Q: How does a nanobody hold on to a surface of strands and loops where greasy side chains lie among polar and charged ones? The surface belongs to a DUF424 family protein from a Candidatus Woesearchaeota archaeon.

Target sequence: MFYYKIHESHAGYLIAACDKSICGKTLKSKGLEFHVNPRFYKDKTASPTQMKKLLQIASSANLIGKDVVQLAVDLGLIDKENVIKIQGIPHAQVVVVQL

Starting nanobody: EVQLQASGGGLVQAGGSLRLSCAASGRTFGIAAMAWFRQAPGKEREFVTAIAWNPDVTSYTDSVKGRFTISRDNAKNTVYLEMNSLKPEDTAVYYCATTTSSNYYSWNRPDVYDYWGQGTQVTVSS

Predicted starting complex, target first:
Amino acid sequence: MFYYKIHESHAGYLIAACDKSICGKTLKSKGLEFHVNPRFYKDKTASPTQMKKLLQIASSANLIGKDVVQLAVDLGLIDKENVIKIQGIPHAQVVVVQL
Amino acid sequence: EVQLQASGGGLVQAGGSLRLSCAASGRTFGIAAMAWFRQAPGKEREFVTAIAWNPDVTSYTDSVKGRFTISRDNAKNTVYLEMNSLKPEDTAVYYCATTTSSNYYSWNRPDVYDYWGQGTQVTVSS
């Protein structure tokens, strides 16, 4: 299960999504601080099936968490070499532009 | 095609504060991060701090952590650097820069930045 929030921008919809277990945490690595902010990531919940549908229609996505990032990799939306780990937690930013 | 305008520098006594701004204009789509670098006379340009498009992701060099705060206003394409407890060692020209790289571990490298501002002078007297 995932949390997600849809953000509207000039370029379309951004899906911010995270694994439920890490929402609200601050991840720290090598001078970097990454706050998994509920105001950015948490509006609604989604099952893996629902998240797959959301990611396939989004203009872009900001993903943090082992499971949500793996789901995007499995869909072919990101190359795993473009996945960054923060305190061991995968993070990826995806641009999915096609209309 | 991105233009960056840095401002807010000046002369301040040690212990004082300054607030820098960096406004981006032009083709700003795809900017993943904005950063501040600084260069003192006779020194190499060094990383100070960076902020992602998502303002909850920041990075600071150790010497400024706890004293400097980076923030951004995405509606204005503007990044701010609030500098507190300033020291003479903070004296430098401060440059803002943008990158399309979402690899935040590369943010301390000047060669990953695509566009640079002209800089603003910060002078801290003792």

A: It has to cover the greasy parts without stranding polar groups that would otherwise bond with water. Every structure here is predicted, and each ranking comes from a computed assessment of the interface, with nothing measured. Numbering runs sequentially along each chain, without an antibody scheme. Mutations are always in the binder, and each variant is compared with the template, the best design so far.

Q: The starting design has no reliable pose, so its contacts are unknown. What comes of V to I at position 57 in CDR2, with Y to W at position 105 in CDR3?

A: The variant ranks lower. It also lacks a dependable pose, so no contacts explain the drop.

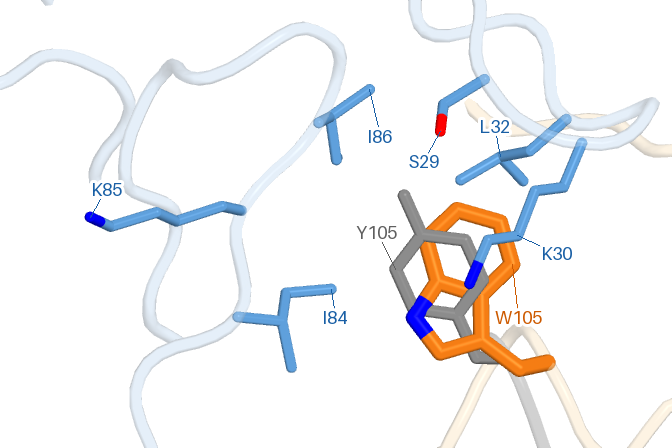
Y to W at position 105 near target S29, K30, L32 and I84, with the old side chain gray, the new one orange and target residues blue. Each close-up shows one of several predicted models, with close polar atoms joined by dashes; the description keeps to bonds found in a majority of the models.

Q: What about T to F at position 58, another CDR2 residue with no known contacts?

A: This ranks higher and becomes the template. F58 rests against target E33, and their backbones form a hydrogen bond. Threonine could make that bond too, so the ring may help by steadying the binder along this target strand.

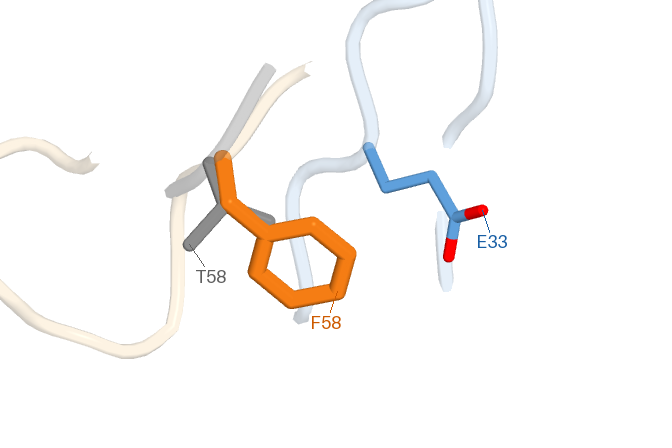
T to F at position 58, beside target E33.

Q: P55 in CDR2 makes no consistent contact. How does P to Y at position 55 fare?

A: Far lower, and the pose becomes uncertain. Replacing a rigid proline with a large ring may unsettle the loop in this template.

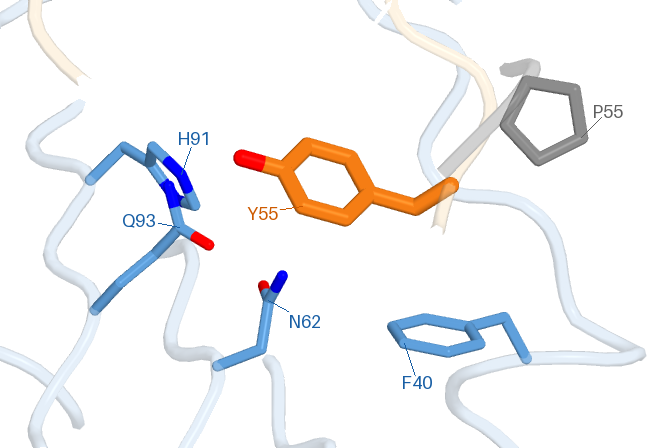
P to Y at position 55, with the variant laid onto the earlier pose near target F40, N62, H91 and Q93.

Q: Binder Y105 lies against target S29, K30, L32 and I84, and hydrogen-bonds to S29 and the backbone of K85. What follows from Y to S at position 105?

A: The ranking falls steeply, with no trustworthy placement. Serine keeps a hydroxyl but probably cannot reach the same partners.

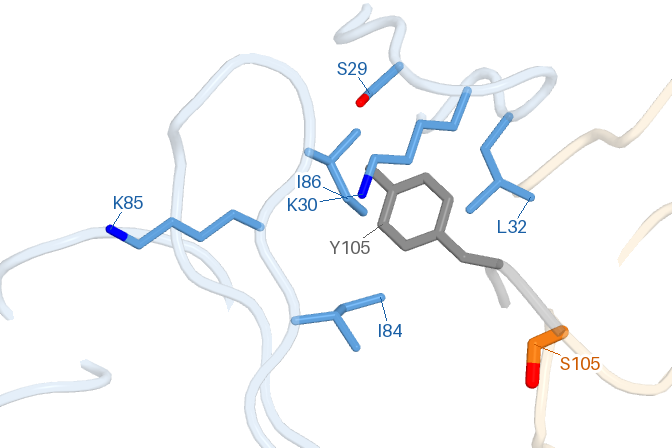
Y to S at position 105, among target S29, K30, L32, I84 and K85.

Q: Binder D56 touches target H35 and N37, bonding backbone to backbone with the first and also hydrogen-bonding to the second. Suppose D to P at position 56 accompanies Y to N at position 105, replacing that same tyrosine?

A: Together they rank far lower and leave the pose unresolved. Proline has no backbone NH to donate, which could disrupt the pairing with H35, though this variant cannot separate the two mutations.

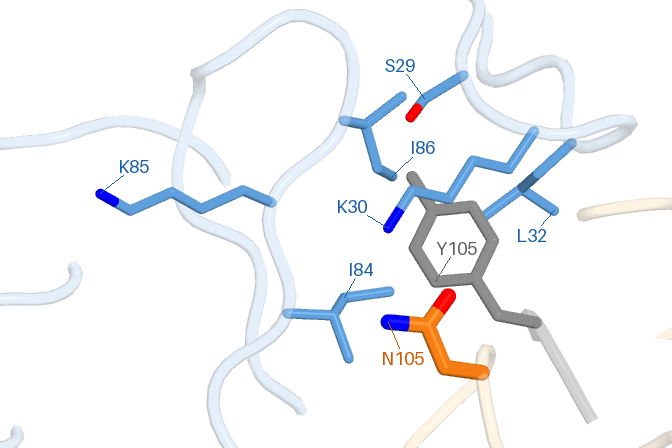
Y to N at position 105, near target S29, K30, L32, I84 and K85.

Q: In CDR2, N54 grazes target F40 and V57 sits against target F34. What of N to Q at position 54 with V to Y at position 57?

A: That pair ranks much lower, without a settled pose. Both side chains grow, so crowding is plausible at either position.

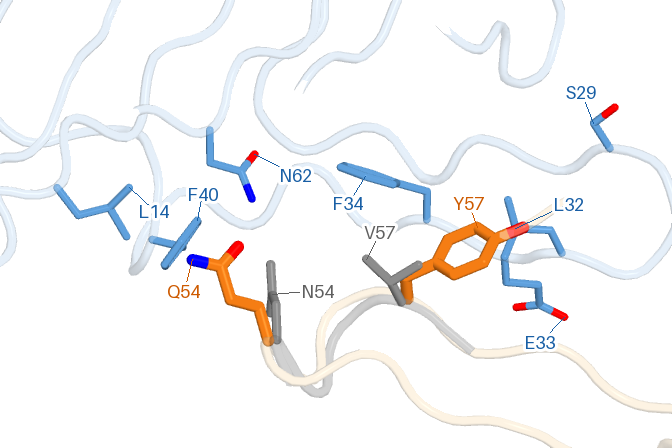
V to Y at position 57 and N to Q at position 54, laid onto the earlier pose near target L32, E33, F34 and F40.

Q: And V to F at position 57 with F to E at position 58, where the old residues meet target F34 and E33 respectively?

A: Far lower as well, with the placement in doubt. The ring may be too bulky at 57, or the new glutamate may repel target E33.

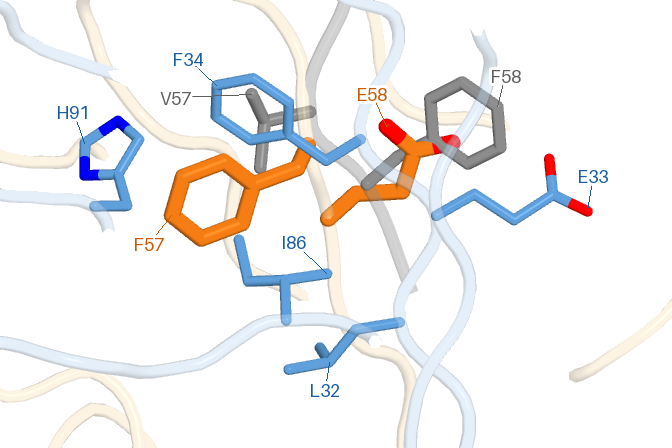
V to F at position 57 and F to E at position 58, near target L32, E33 and F34.

Q: W53 in CDR2 has no regular partner, while F58 pairs with target E33. How about W to L at position 53 with F to T at position 58?

A: The variant ranks far lower and has no clear pose. Threonine at 58 restores the residue of the unplaced starting design, which may be enough to explain this, but the mutation at 53 could contribute.

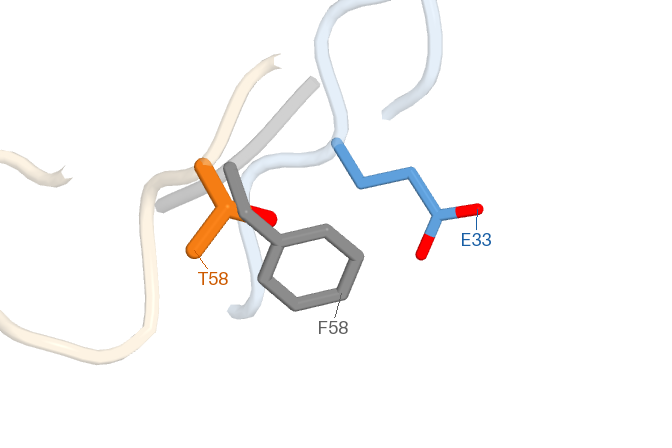
F to T at position 58, beside target E33.

Q: What does Y to N at position 105 do alone, replacing the tyrosine that spans target S29, K30, L32, I84 and K85?

A: It ranks about the same, and the template stays. N105 only brushes target L32, I84 and K85, while binder Y60 gains a backbone hydrogen bond with target G31 that may compensate. The tyrosine is therefore not indispensable, and proline at 56 looks responsible for the earlier pair's fall.

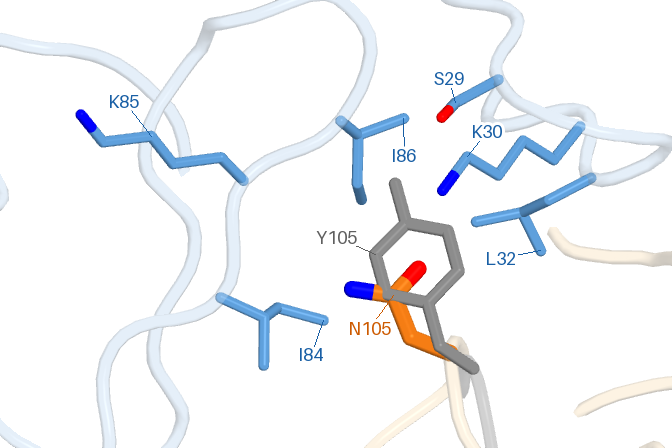
Y to N at position 105, with target L32, I84 and K85 among the residues drawn.

Q: Then Y to Q at position 105, starting from the same tyrosine contacts?

A: This one ranks far lower, with no convincing pose. Glutamine is just one methylene longer than asparagine, and the contacts do not explain why asparagine is tolerated when glutamine and serine are not.

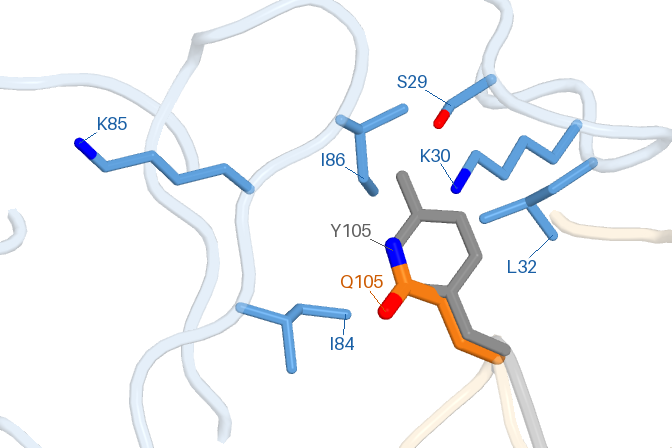
Y to Q at position 105, near target S29, K30, L32, I84 and K85.

Q: I31 in CDR1 has no lasting contact with the target. What happens with I to L at position 31?

A: It ranks far higher and is the new template. L31 and binder W53 now both meet target L14, while binder Y104 gains target Q93 and loses I86. Moving the side chain's branch point may let the loops settle better around this greasy spot.

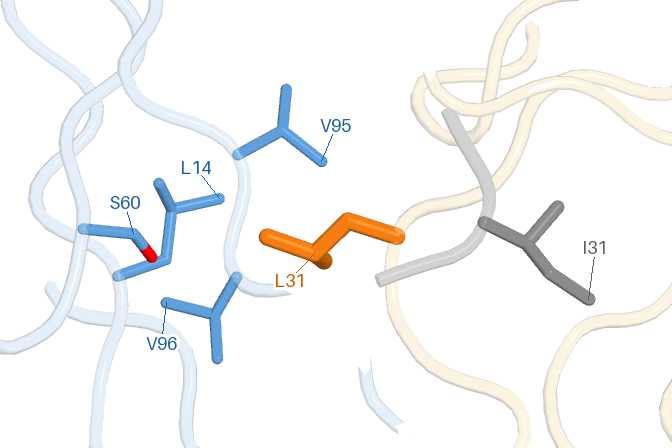
I to L at position 31, with the old binder laid onto the new pose near target L14, S60, V95 and V96.

Q: Next is D to R at position 56, where the aspartate engages target H35 and N37.

A: The result ranks far lower, and the binder cannot be placed reliably. A long, positive arginine probably cannot reproduce the short aspartate's hydrogen bond to N37.

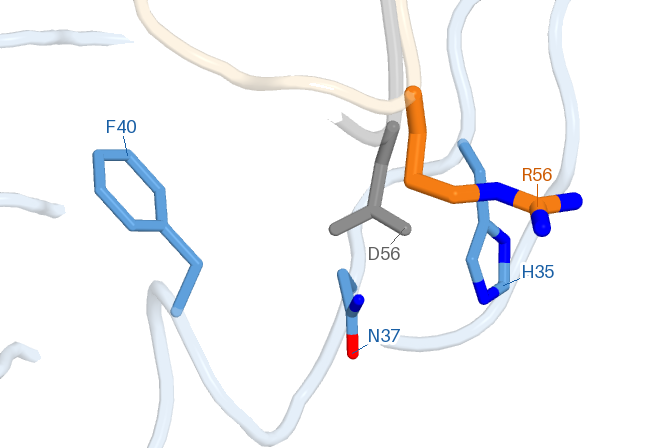
D to R at position 56, beside target H35, N37 and F40.

Q: With L31 in place, P55 still has no steady partner. How does P to Y at position 55 do here?

A: Again it ranks far lower, with an uncertain pose. Leucine at 31 is evidently not enough to accommodate it.

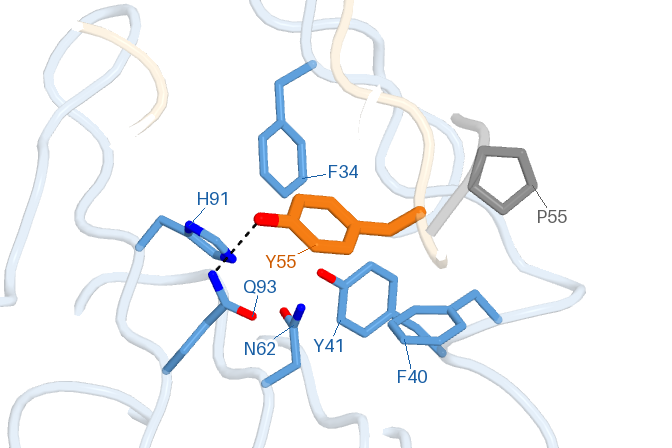
P to Y at position 55, near target F34, F40, H91 and Q93.

Q: What about P to Y at position 55 together with S to N at position 101 in CDR3? Neither old residue keeps a target contact.

A: The combination ranks higher, and both mutations enter the template. The pose shifts, and Y55 lies against target F34, F40, H91 and Q93, hydrogen-bonding to Q93. Binder L31 and W53 leave target L14, and W53 also leaves F40. Tyrosine suits such a mix of rings and polar groups, yet here it helps only alongside N101. That residue makes no steady contact, so it may act through loop shape; its effect alone is unknown.

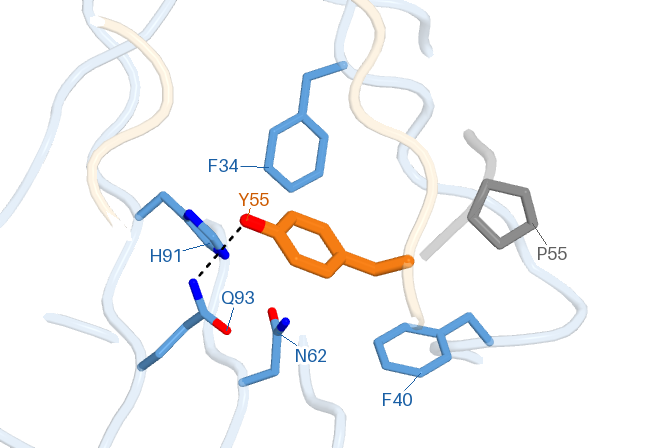
P to Y at position 55, with the old binder laid onto the new pose near target F34, F40, H91 and Q93.

Q: Binder V57 rests on target F34. How does V to A at position 57 compare?

A: Alanine ranks higher and is carried forward. It still touches F34, although binder Y105 loses target L32. A smaller side chain may let the loop sit more comfortably. That fits the lower ranks with isoleucine, tyrosine and phenylalanine here, though each came with another mutation.

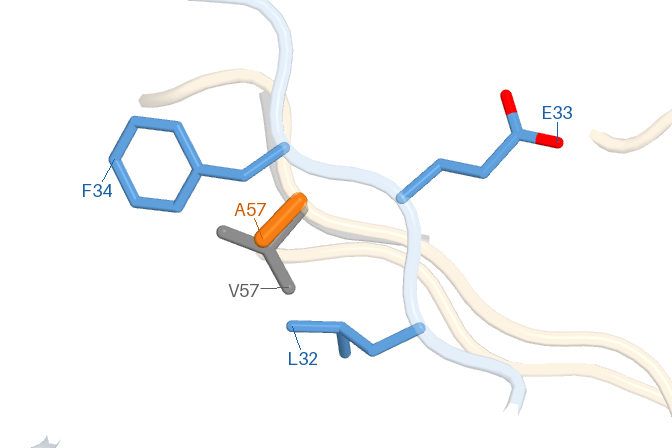
V to A at position 57, beside target L32, E33 and F34.

Q: Y104 in CDR3 covers target L32, F34 and I84 and hydrogen-bonds to H91. What about Y to W at position 104?

A: It ranks lower, so tyrosine stays. W104 touches the same residues plus target I86, but the hydrogen bond to H91 is gone. Elsewhere, binder Y60 gains a backbone bond with target G31, binder Y105 trades target K30 for L32, and binder S59 loses L32. The extra greasy contact apparently does not make up for the missing hydroxyl and the rearrangement.

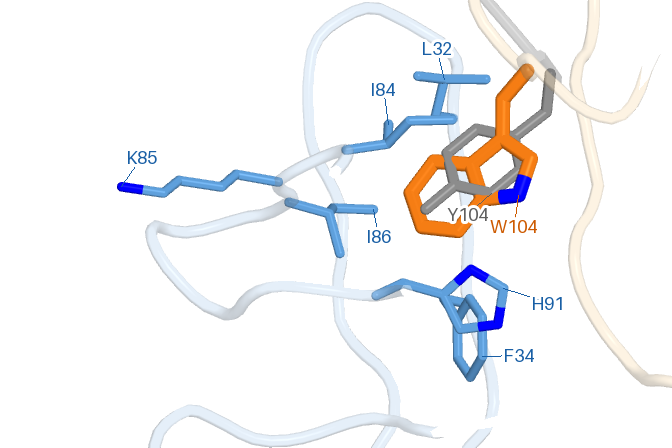
Y to W at position 104, among target L32, F34, I84, I86 and H91.

Q: Which design is best overall?

A: The one carrying L31, Y55, A57, F58 and N101. It ranks far higher than the start, and its interface is predicted with confidence.

Final sequence: EVQLQASGGGLVQAGGSLRLSCAASGRTFGLAAMAWFRQAPGKEREFVTAIAWNYDAFSYTDSVKGRFTISRDNAKNTVYLEMNSLKPEDTAVYYCATTTNSNYYSWNRPDVYDYWGQGTQVTVSS

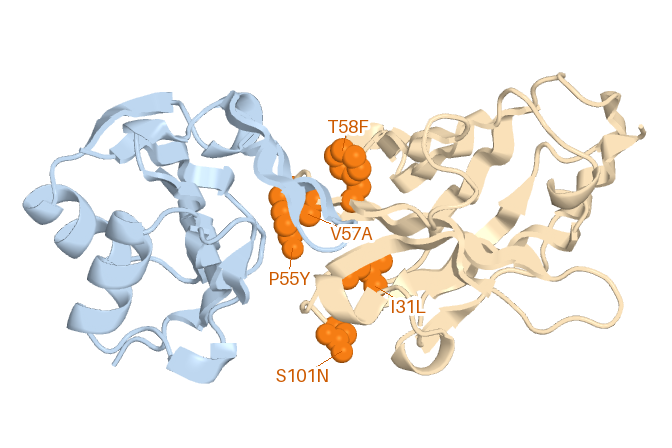
The whole final complex, with the target pale blue, the binder pale orange and side chains that differ from the start as orange spheres.

Q: What does this target want from a binder?

A: The predictions favor a CDR2 that runs along the target strand, with binder D56 and F58 bonding to the backbones of target H35 and E33. They favor a short hydrogen-bonding side chain at 56 for target N37, a small one at 57 against target F34, and phenylalanine at 58.

Tyrosines at binder positions 55 and 104 cover the patch around target F34 while hydrogen-bonding to Q93 and H91 respectively. Binder Y105 adds contact with target K30, I84 and the K85 backbone, though asparagine is tolerated in an earlier template. Around the edges, binder F29, S59 and N103 meet target A11, L32 and I84. L31 and N101 are worth keeping even without steady final contacts.

The predictions argue against proline or arginine at 56, tryptophan at 104, serine or glutamine at 105, tyrosine at 55 without N101 and, less certainly, bulk at 57.